The target is a Tir chaperone family protein from Arsenophonus: MHQLAIFHQKVSLLFNHIGLEPIEKTSKQEAFSLTIDNKFYFYLGLIDQFDWYIFTDLGHVNELTQKNITILSLLHFNNLTQLRWQPIAALNEEQHLILWVKLPLYEINTYEIIDTFELLLEKSEQCVAEK

The starting binder is a nanobody (VHH): QVQLVESGGGSAQPGGSLRLSCAVSGSIYSIVAMGWFRQAPGKQRELVARIISAGNQKNYADSVKGRFTISRDNGWNTVYLQSNSLKPEDSAVYYCNVEDALLALFGTGGYWGQGTQVTVSS

Computed backbone of the complex, before any changes:
């Protein structure tokens, strides 16, 4: 399972960045979740031999509206960025705002992974702080 | 795709202990968290304890901290709740819950057990 080992390596780089232990060598998990400050929750998962993802659930749109976040302002999350892999804001079936990005397994370096995660976290912090 | 079977519930005296178990089978490699919720009659379901895959991060409800311990096996096939120093207010139906990353993304939720009753005598 070369793709699983590469995926675990990429995720462990991110874990190291945020102060978590690397994935256990015997792990067969194809997905992980993590929390920052017990407040922000992120999900990471292997898609196939080419791609993996990171996403976060930013909350129900009704709760976001109470923070003065409108649907129009959410479209700014989808503005072009400097990142090679653009995060996407979307609504799931339960009307939660999801911010996600699809990433390649092989042609992505440590800095790109960290920069992408930090942007997702920054966007998540903006949603919580706005009132 | 994932089946949950709870066991270990029953009756206890105040100060006693119970060990709850939840066996997880099926497509387990995308499971990213496991936990226990409880619901007493007339109350809303509440989180008791959760274990999250990255770094085995754990969360406990304030009402059970220091008394309950969540753990899992290395294969993500079983989650346990060691419930010590039981109080009458711990009486509830306890539900096993597992989170699947893709189901969370699409808003279809995770998996729930059928529940196991815990009764602590007053």
């Amino acid at each position: 399972m070369h793709q699983l080992a590469i995926f675990h390596q990429k995720v462990s780089l991110l874990f190291n960045h945020i102060g978590l232990e690397p994935i256990e060598k015997t792990s067969k998990q194809e997905a992980f979740s993590l929390t920052i400050d017990n407040k922000f929750y992120f999900y990471l998962g292997l898609i196939d031999q080419f791609d993996w993802y990171i996403f976060t659930d930013l909350g129900h749109v009704n709760e976001l509206t109470q923070k003065n976040i409108t649907i129009l302002s959410l479209l700014h999350f989808n503005n072009l960025t400097q990142l090679r892999w653009q995060p996407i804001a979307a609504l799931n079936e339960e009307q939660h705002l999801i911010l996600w990005v699809k990433l390649p397994l092989y042609e992505i370096n440590t800095y790109e992974i960290i920069d992408t995660f930090e942007l997702l976290l920054e966007k998540s912090e903006q949603c919580v702080a706005e009132k | 795709q994932v089946q949950l079977v709870e066991s270990g519930g029953g009756s206890a005296q105040p100060g006693g202990s119970l060990r709850l178990s939840c066996a997880v089978s099926g497509s387990i490699y995308s499971i990213v968290a496991m936990g226990w919720f409880r619901q007493a009659p007339g109350k809303q379901r509440e989180l008791v304890a959760r274990i999250i895959s990255a770094g085995n991060q754990k969360n406990y409800a304030d009402s059970v901290k220091g008394r309950f311990t969540i753990s899992r096996d290395n294969g993500w096939n079983t989650v346990y709740l060691q419930s010590n120093s039981l109080k009458p207010e711990d009486s509830a139906v306890y539900y096993c819950n597992v989170e699947d990353a893709l189901l969370a993304l699409f808003g279809t939720g995770g998996y729930w057990g059928q529940g196991t009753q815990v009764t602590v005598s007053s």

The site is mostly β-strand, with neighbouring loops. In the starting complex, the binder's CDR1 runs along target residues Lys28 to Ser33. CDR2 lies against the target strand from Phe32 to Thr35 and reaches Phe15 and Leu20, while CDR3 covers the target's aromatic Tyr43, Tyr53 and Phe55. Numbering is sequential along each chain and follows no antibody scheme. All structures and outcomes here are computed predictions, not measurements.

Trial 1 installs A104W and G107K in CDR3, and the result is predicted to be a far inferior binder. Ala104 rests on target Tyr43, whereas tryptophan lies against target Phe55 and Ile98, with a backbone hydrogen bond to Asn92. Lys107 only grazes the target. Binder Thr108 gains contacts, but Ile28 loses its backbone hydrogen bond to target Gln29. The bulky indole may shift the binder, though neither mutation is tested alone.

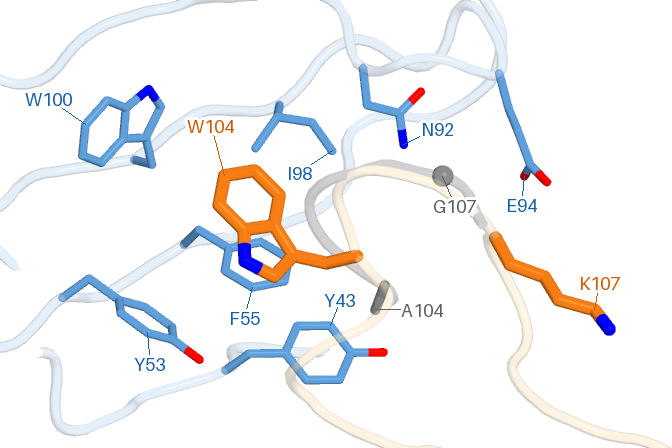
A104W and G107K near target Tyr43, Phe55, Asn92, Glu94 and Ile98, with old side chains gray, new ones orange and target residues blue. Dashes in these pictures mark polar contacts in a single prediction; only those that persist from model to model count as bonds in the text.

In trial 2, S53Q in CDR2 likely disfavors complex formation. Serine sits against target Phe32 and hydrogen-bonds to the backbone of target Ser33. Glutamine keeps the Phe32 contact and reaches target Gln29, but gives up that bond, and binder Ile28 and Trp76 both lose hold of Gln29. It seems too long to replace a hydroxyl so close to the strand.

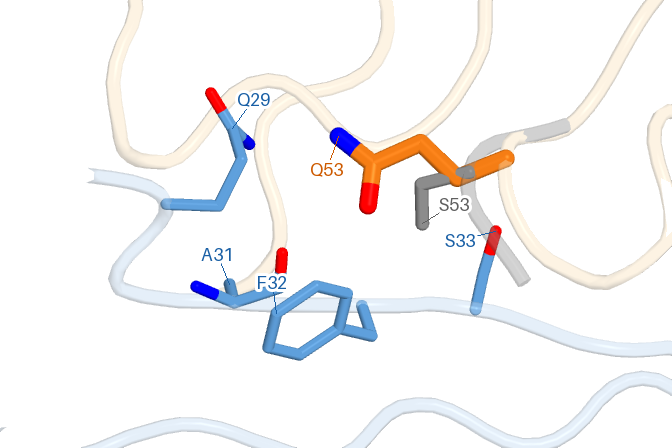
S53Q beside target Gln29, Phe32 and Ser33.

Trial 3 makes G110P in CDR3, which in this model appears to leave the nanobody better at binding. Neither residue has a lasting contact with the target, so contacts don't explain the gain. Proline restricts the backbone and might steady the loop. This becomes the best design so far.

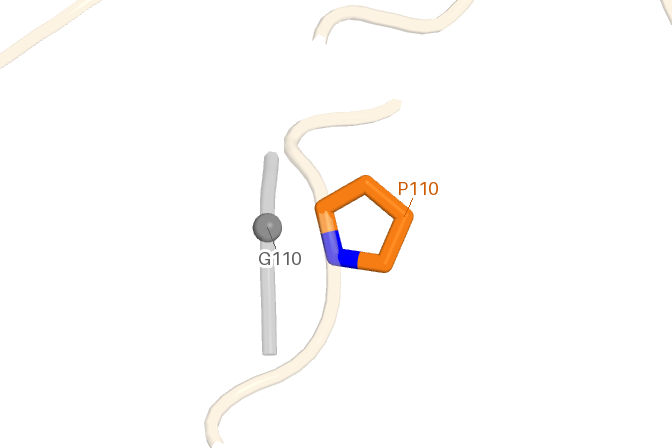
G110P, with no target residue close enough to show.

Trial 4 changes the binder by S53H, and what follows for predicted binding is a large impairment. Histidine leans on target Gln29, abandoning serine's Phe32 contact and its bond to the target's Ser33 backbone. Next door, binder Ala54 loses its own backbone bond to Ser33, and the bond from binder Ile28 to Gln29 goes too. The ring probably pushes CDR2 off the strand.

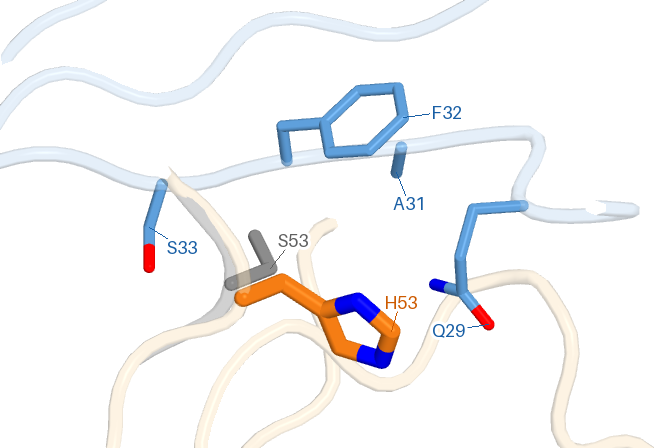
S53H with target Gln29, Ala31, Phe32 and Ser33.

Following R50Q in trial 5, the target is expected to be bound about as well as by the best design so far. This CDR2 arginine only brushes target Tyr41 and Tyr43, and glutamine brushes Tyr41 alone, while binder Glu99 settles against Tyr43. Little seems to depend on the charge here, and Arg50 stays.

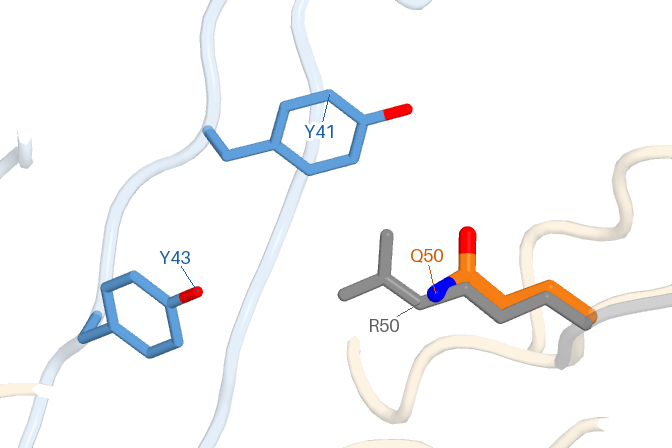
R50Q near target Tyr41 and Tyr43.

In trial 6, I52L in CDR2 is predicted to leave the nanobody binding more tightly. In the best design so far, isoleucine touches target Leu34 and Thr35. Leucine keeps both and adds Tyr41. The two side chains are the same size, so moving the branch outward probably gives a better fit against the sheet. Leu52 is carried forward with Pro110.

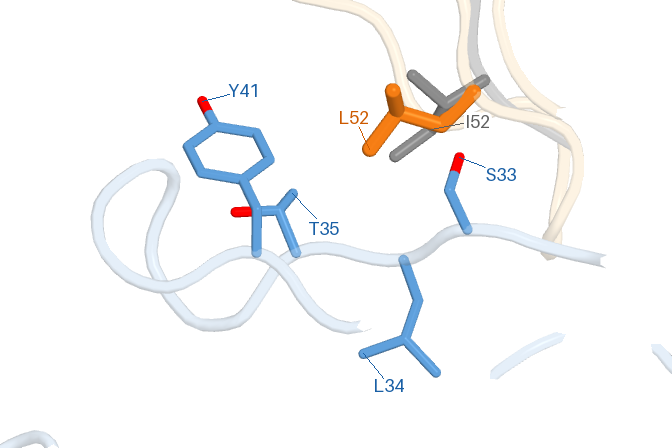
I52L against target Leu34, Thr35 and Tyr41.

With S30M in CDR1 and S53F in CDR2 installed, trial 7 yields a far inferior predicted binder. The complex cannot be modelled reliably, so there are no new contacts to read. Ser30 only skims the target, whereas Ser53 makes a side-chain hydrogen bond that phenylalanine cannot. That makes S53F the likelier culprit, without clearing S30M.

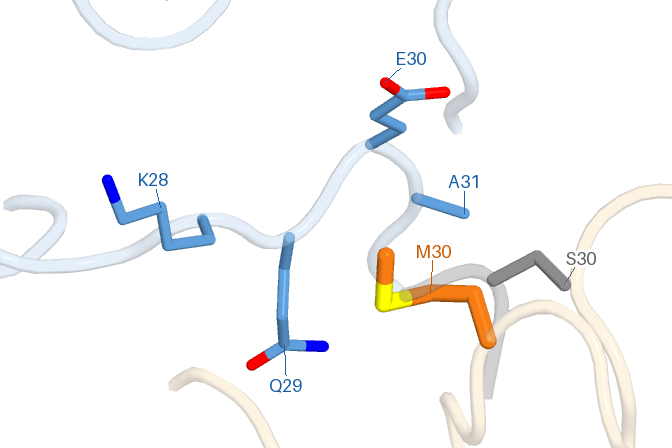
S30M near target Lys28, Gln29, Glu30 and Ala31.

Trial 8, T108S in CDR3, likely leaves complex formation about unchanged. Neither side chain keeps in touch with the target. A salt bridge present in the best design so far, from binder Arg72 to target Glu24, disappears at no evident cost. The mutation is not kept.

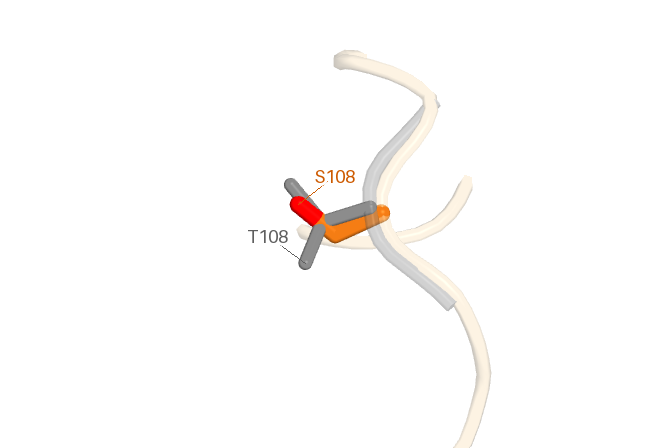
T108S, with no target residue near enough to draw.

In trial 9, K58T in CDR2 appears to leave the modelled binder no better or worse. Lysine has no steady partner on the target and threonine just reaches target Asn38, which suggests a peripheral position. Lys58 stays.

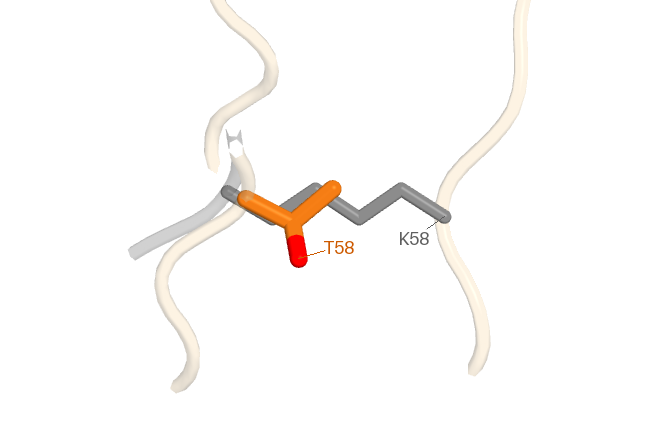
K58T, shown without any nearby target residue.

Trial 10 brings Y29S to CDR1, with essentially no net effect on predicted binding. Removing the ring costs the contact with target Lys28, but serine still touches target Glu30 and keeps the backbone hydrogen bonds to Gln29 and Glu30. This position seems to work mainly through its main chain. Tyr29 is retained.

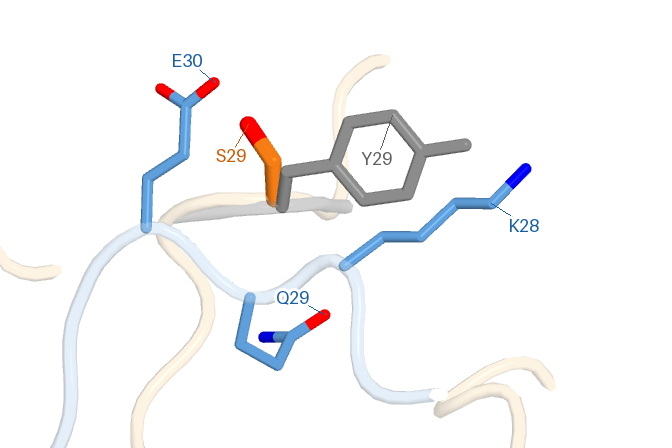
Y29S alongside target Lys28, Gln29 and Glu30.

Following A54F in trial 11, the target is expected to be bound far worse than by the best design so far. This CDR2 alanine tucks against target Phe15 and Leu34 while pairing its backbone with Ser33. Phenylalanine reaches target Phe15 and the stretch from Leu20 to Ile23, but the pairing is lost, as are contacts made by binder Ile28, Ser53 and Gln57. The ring apparently finds room only by disturbing the loop's seat on the strand.

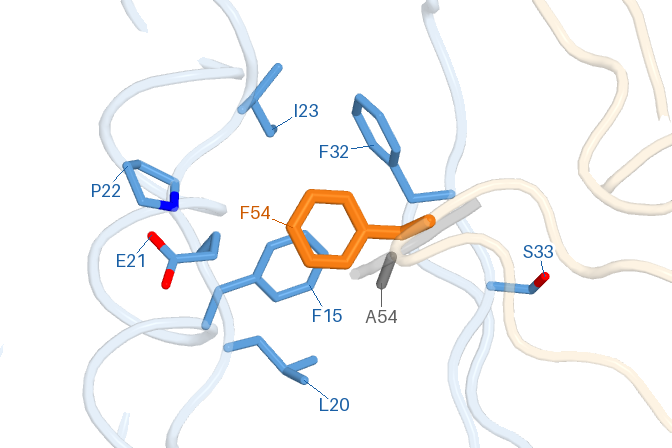
A54F among target Phe15, Leu20, Glu21, Pro22, Ile23 and Ser33.

Trial 12 pairs A104Y with F106G in CDR3, and the nanobody is predicted to bind less tightly. Tyrosine keeps alanine's contact with target Tyr43 and adds Phe55, but binder Leu105 loses Phe55. Gly106 drops the light contacts with target Asn92 and Glu93. Competition for Phe55 or a floppier loop could each be responsible.

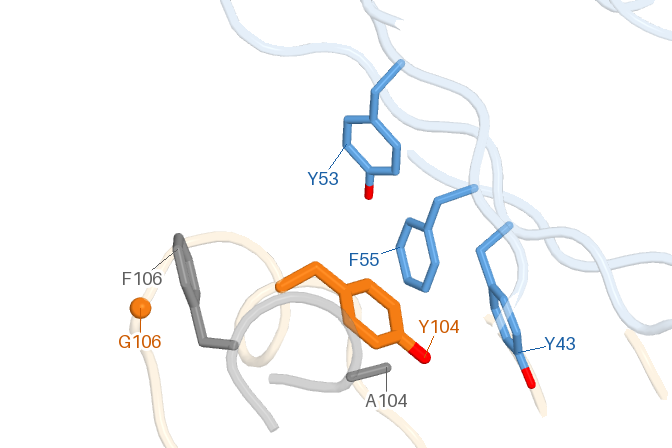
A104Y and F106G, with the old binder laid onto the new pose, near target Tyr43, Tyr53 and Phe55.

With L52G installed in trial 13, the binder is expected to prove inferior. Leucine's packing against target Leu34, Thr35 and Tyr41 vanishes, leaving a faint touch on Ser33. Binder Arg50 picks up contacts with target Ser33 and Tyr41, but these apparently cannot replace a hydrophobic side chain covering the sheet.

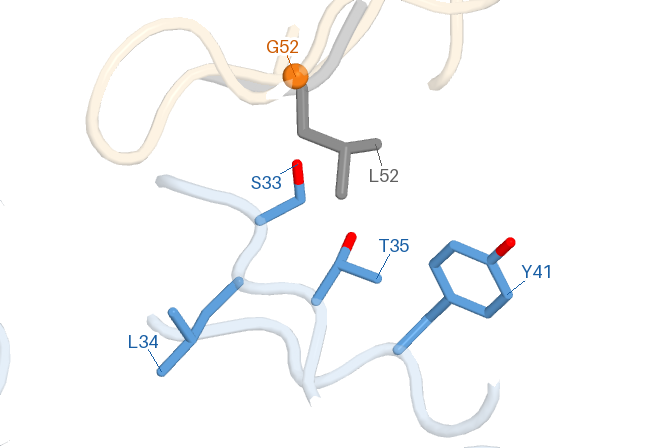
L52G facing target Ser33, Leu34, Thr35 and Tyr41.

In trial 14, S30R in CDR1 likely makes little difference to complex formation. Serine skims target Gln29 and Ala31, and arginine adds only a glancing contact with Glu30, without forming a salt bridge. Binder Ala104 loses target Tyr43, and the Arg72 bridge goes. Position 30 seems to have room for a long side chain, but the mutation is not adopted.

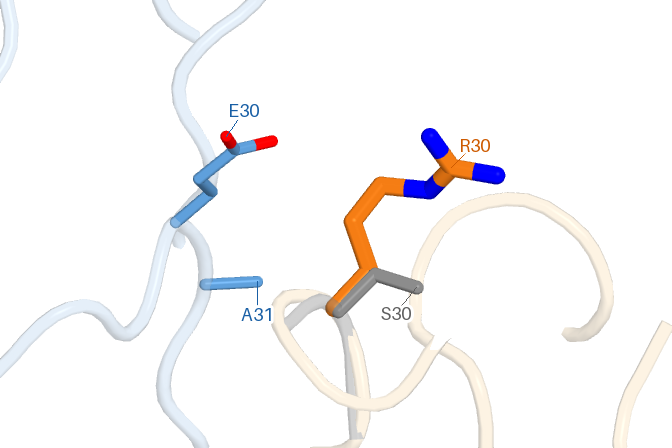
S30R near target Glu30 and Ala31.

In trial 15, S53R appears to leave the modelled nanobody far worse at binding. Arginine still touches target Phe32 and hydrogen-bonds to Gln29, but serine's bond to the target's Ser33 backbone is gone. Binder Ile28 and Trp76 lose Gln29, as they do with glutamine here. A new hydrogen bond seems a poor trade when it displaces existing ones.

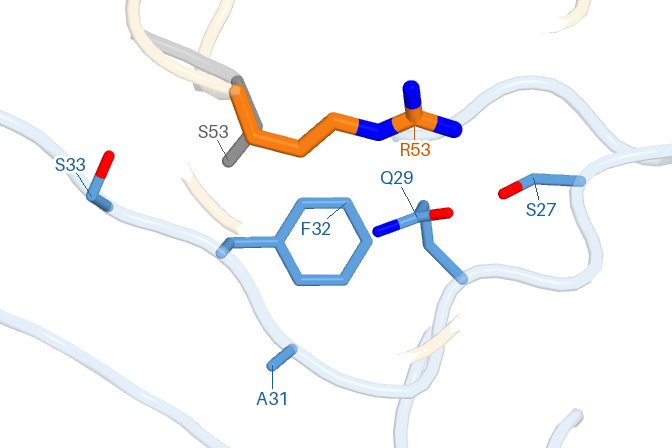
S53R beside target Gln29, Phe32 and Ser33.

Trial 16 changes the binder by L52I and, in CDR3, A101P, and predicted binding is severely impaired. Ile52 touches the same target residues as leucine, including Tyr41, so that contact alone is unlikely to explain leucine's earlier advantage. Ala101 hardly meets the target, while proline presses on target Ala31, Tyr43, Tyr53 and Phe55. Proline may crowd this patch or bend the loop, but its effect cannot be separated from the reversion.

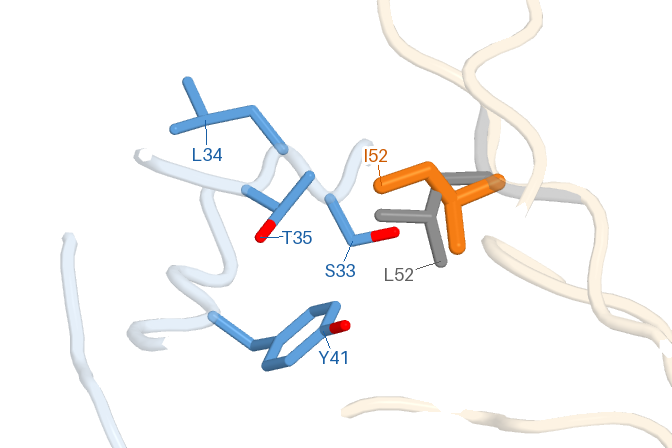
L52I against target Leu34, Thr35 and Tyr41.

After V32I in CDR1 and A101L in CDR3, trial 17 predicts much poorer binding than for the best design so far. Ile32 keeps valine's contacts with target Ala31, Phe32, Ser33 and Tyr43. Leu101 makes firmer contact than alanine with target Ala31 and Tyr53, and binder Leu105 also gains Tyr53. The contacts don't account for the drop, although either larger side chain could be overfilling a snug space.

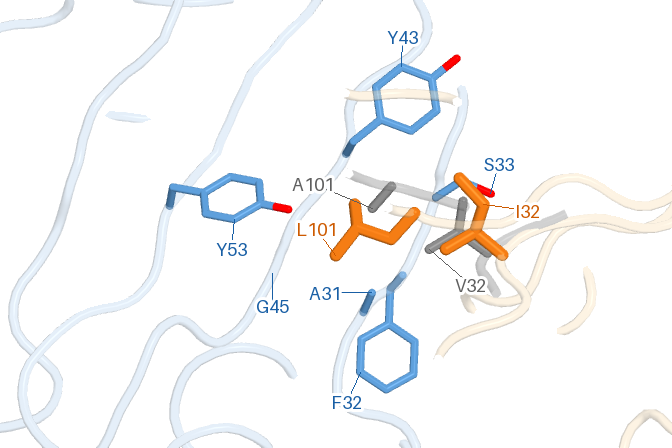
V32I and A101L among target Ala31, Phe32, Ser33, Tyr43 and Tyr53.

Trial 18 combines S30N and A104T, which are predicted to leave the nanobody binding more tightly. Asn30, like serine, touches the target only lightly. Thr104 keeps target Tyr43 and adds Phe55 and a backbone hydrogen bond to Asn92, without taking Phe55 from binder Leu105. Binder Tyr29 gains a backbone pairing with target Ala31, and binder Arg50 settles on Tyr41, while the Arg72 bridge is lost. Threonine's modest size may suit the aromatic patch, but either mutation could supply the gain. Both are kept.

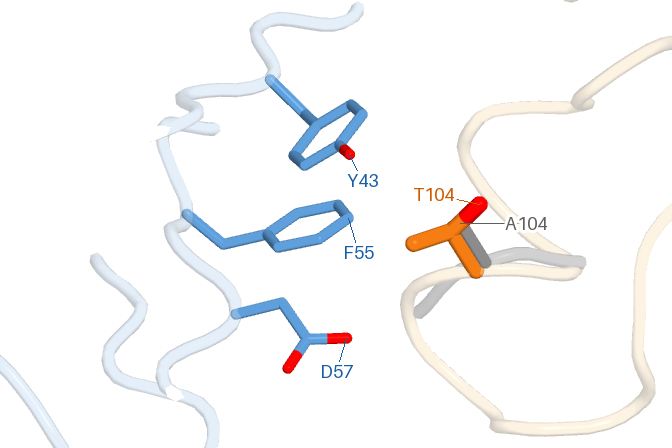
A104T near target Tyr43, Phe55 and Asp57.

The best design overall carries S30N, I52L, A104T and G110P, and is predicted to bind far better than the starting nanobody: QVQLVESGGGSAQPGGSLRLSCAVSGSIYNIVAMGWFRQAPGKQRELVARILSAGNQKNYADSVKGRFTISRDNGWNTVYLQSNSLKPEDSAVYYCNVEDALLTLFGTGPYWGQGTQVTVSS

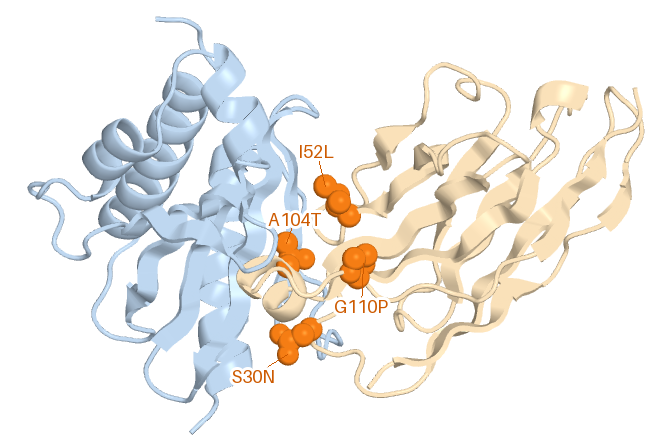
The whole final complex, with the target pale blue, the binder pale orange and side chains that differ from the start as orange spheres.

For this target, the predictions favor a binder that lies close along Gln29 to Thr35 and preserves the hydrogen bonds there. In CDR2, that means leucine at 52 to cover the sheet, serine at 53 to bond to the target backbone, and a small residue such as alanine at 54. CDR1 contributes through the backbones of Ile28, Tyr29 and Ile31 and the packing of Val32. In CDR3, the favored arrangement puts Leu102, Thr104 and Leu105 on the target's aromatic patch, with proline at 110 away from the interface. The support for Thr104 comes only in combination with Asn30.

The clearest things to avoid are large side chains at binder positions 53 and 54, and stripping the side chain from 52. Aromatics at 104 and larger residues at 101 also fare poorly, though always alongside another mutation. The single swaps tried at 29, 30, 50, 58 and 108 change little, and the Arg72 salt bridge looks dispensable. Several poorly rated designs touch additional target residues, so the predictions favor modest changes that improve the fit while leaving the backbone pairing intact.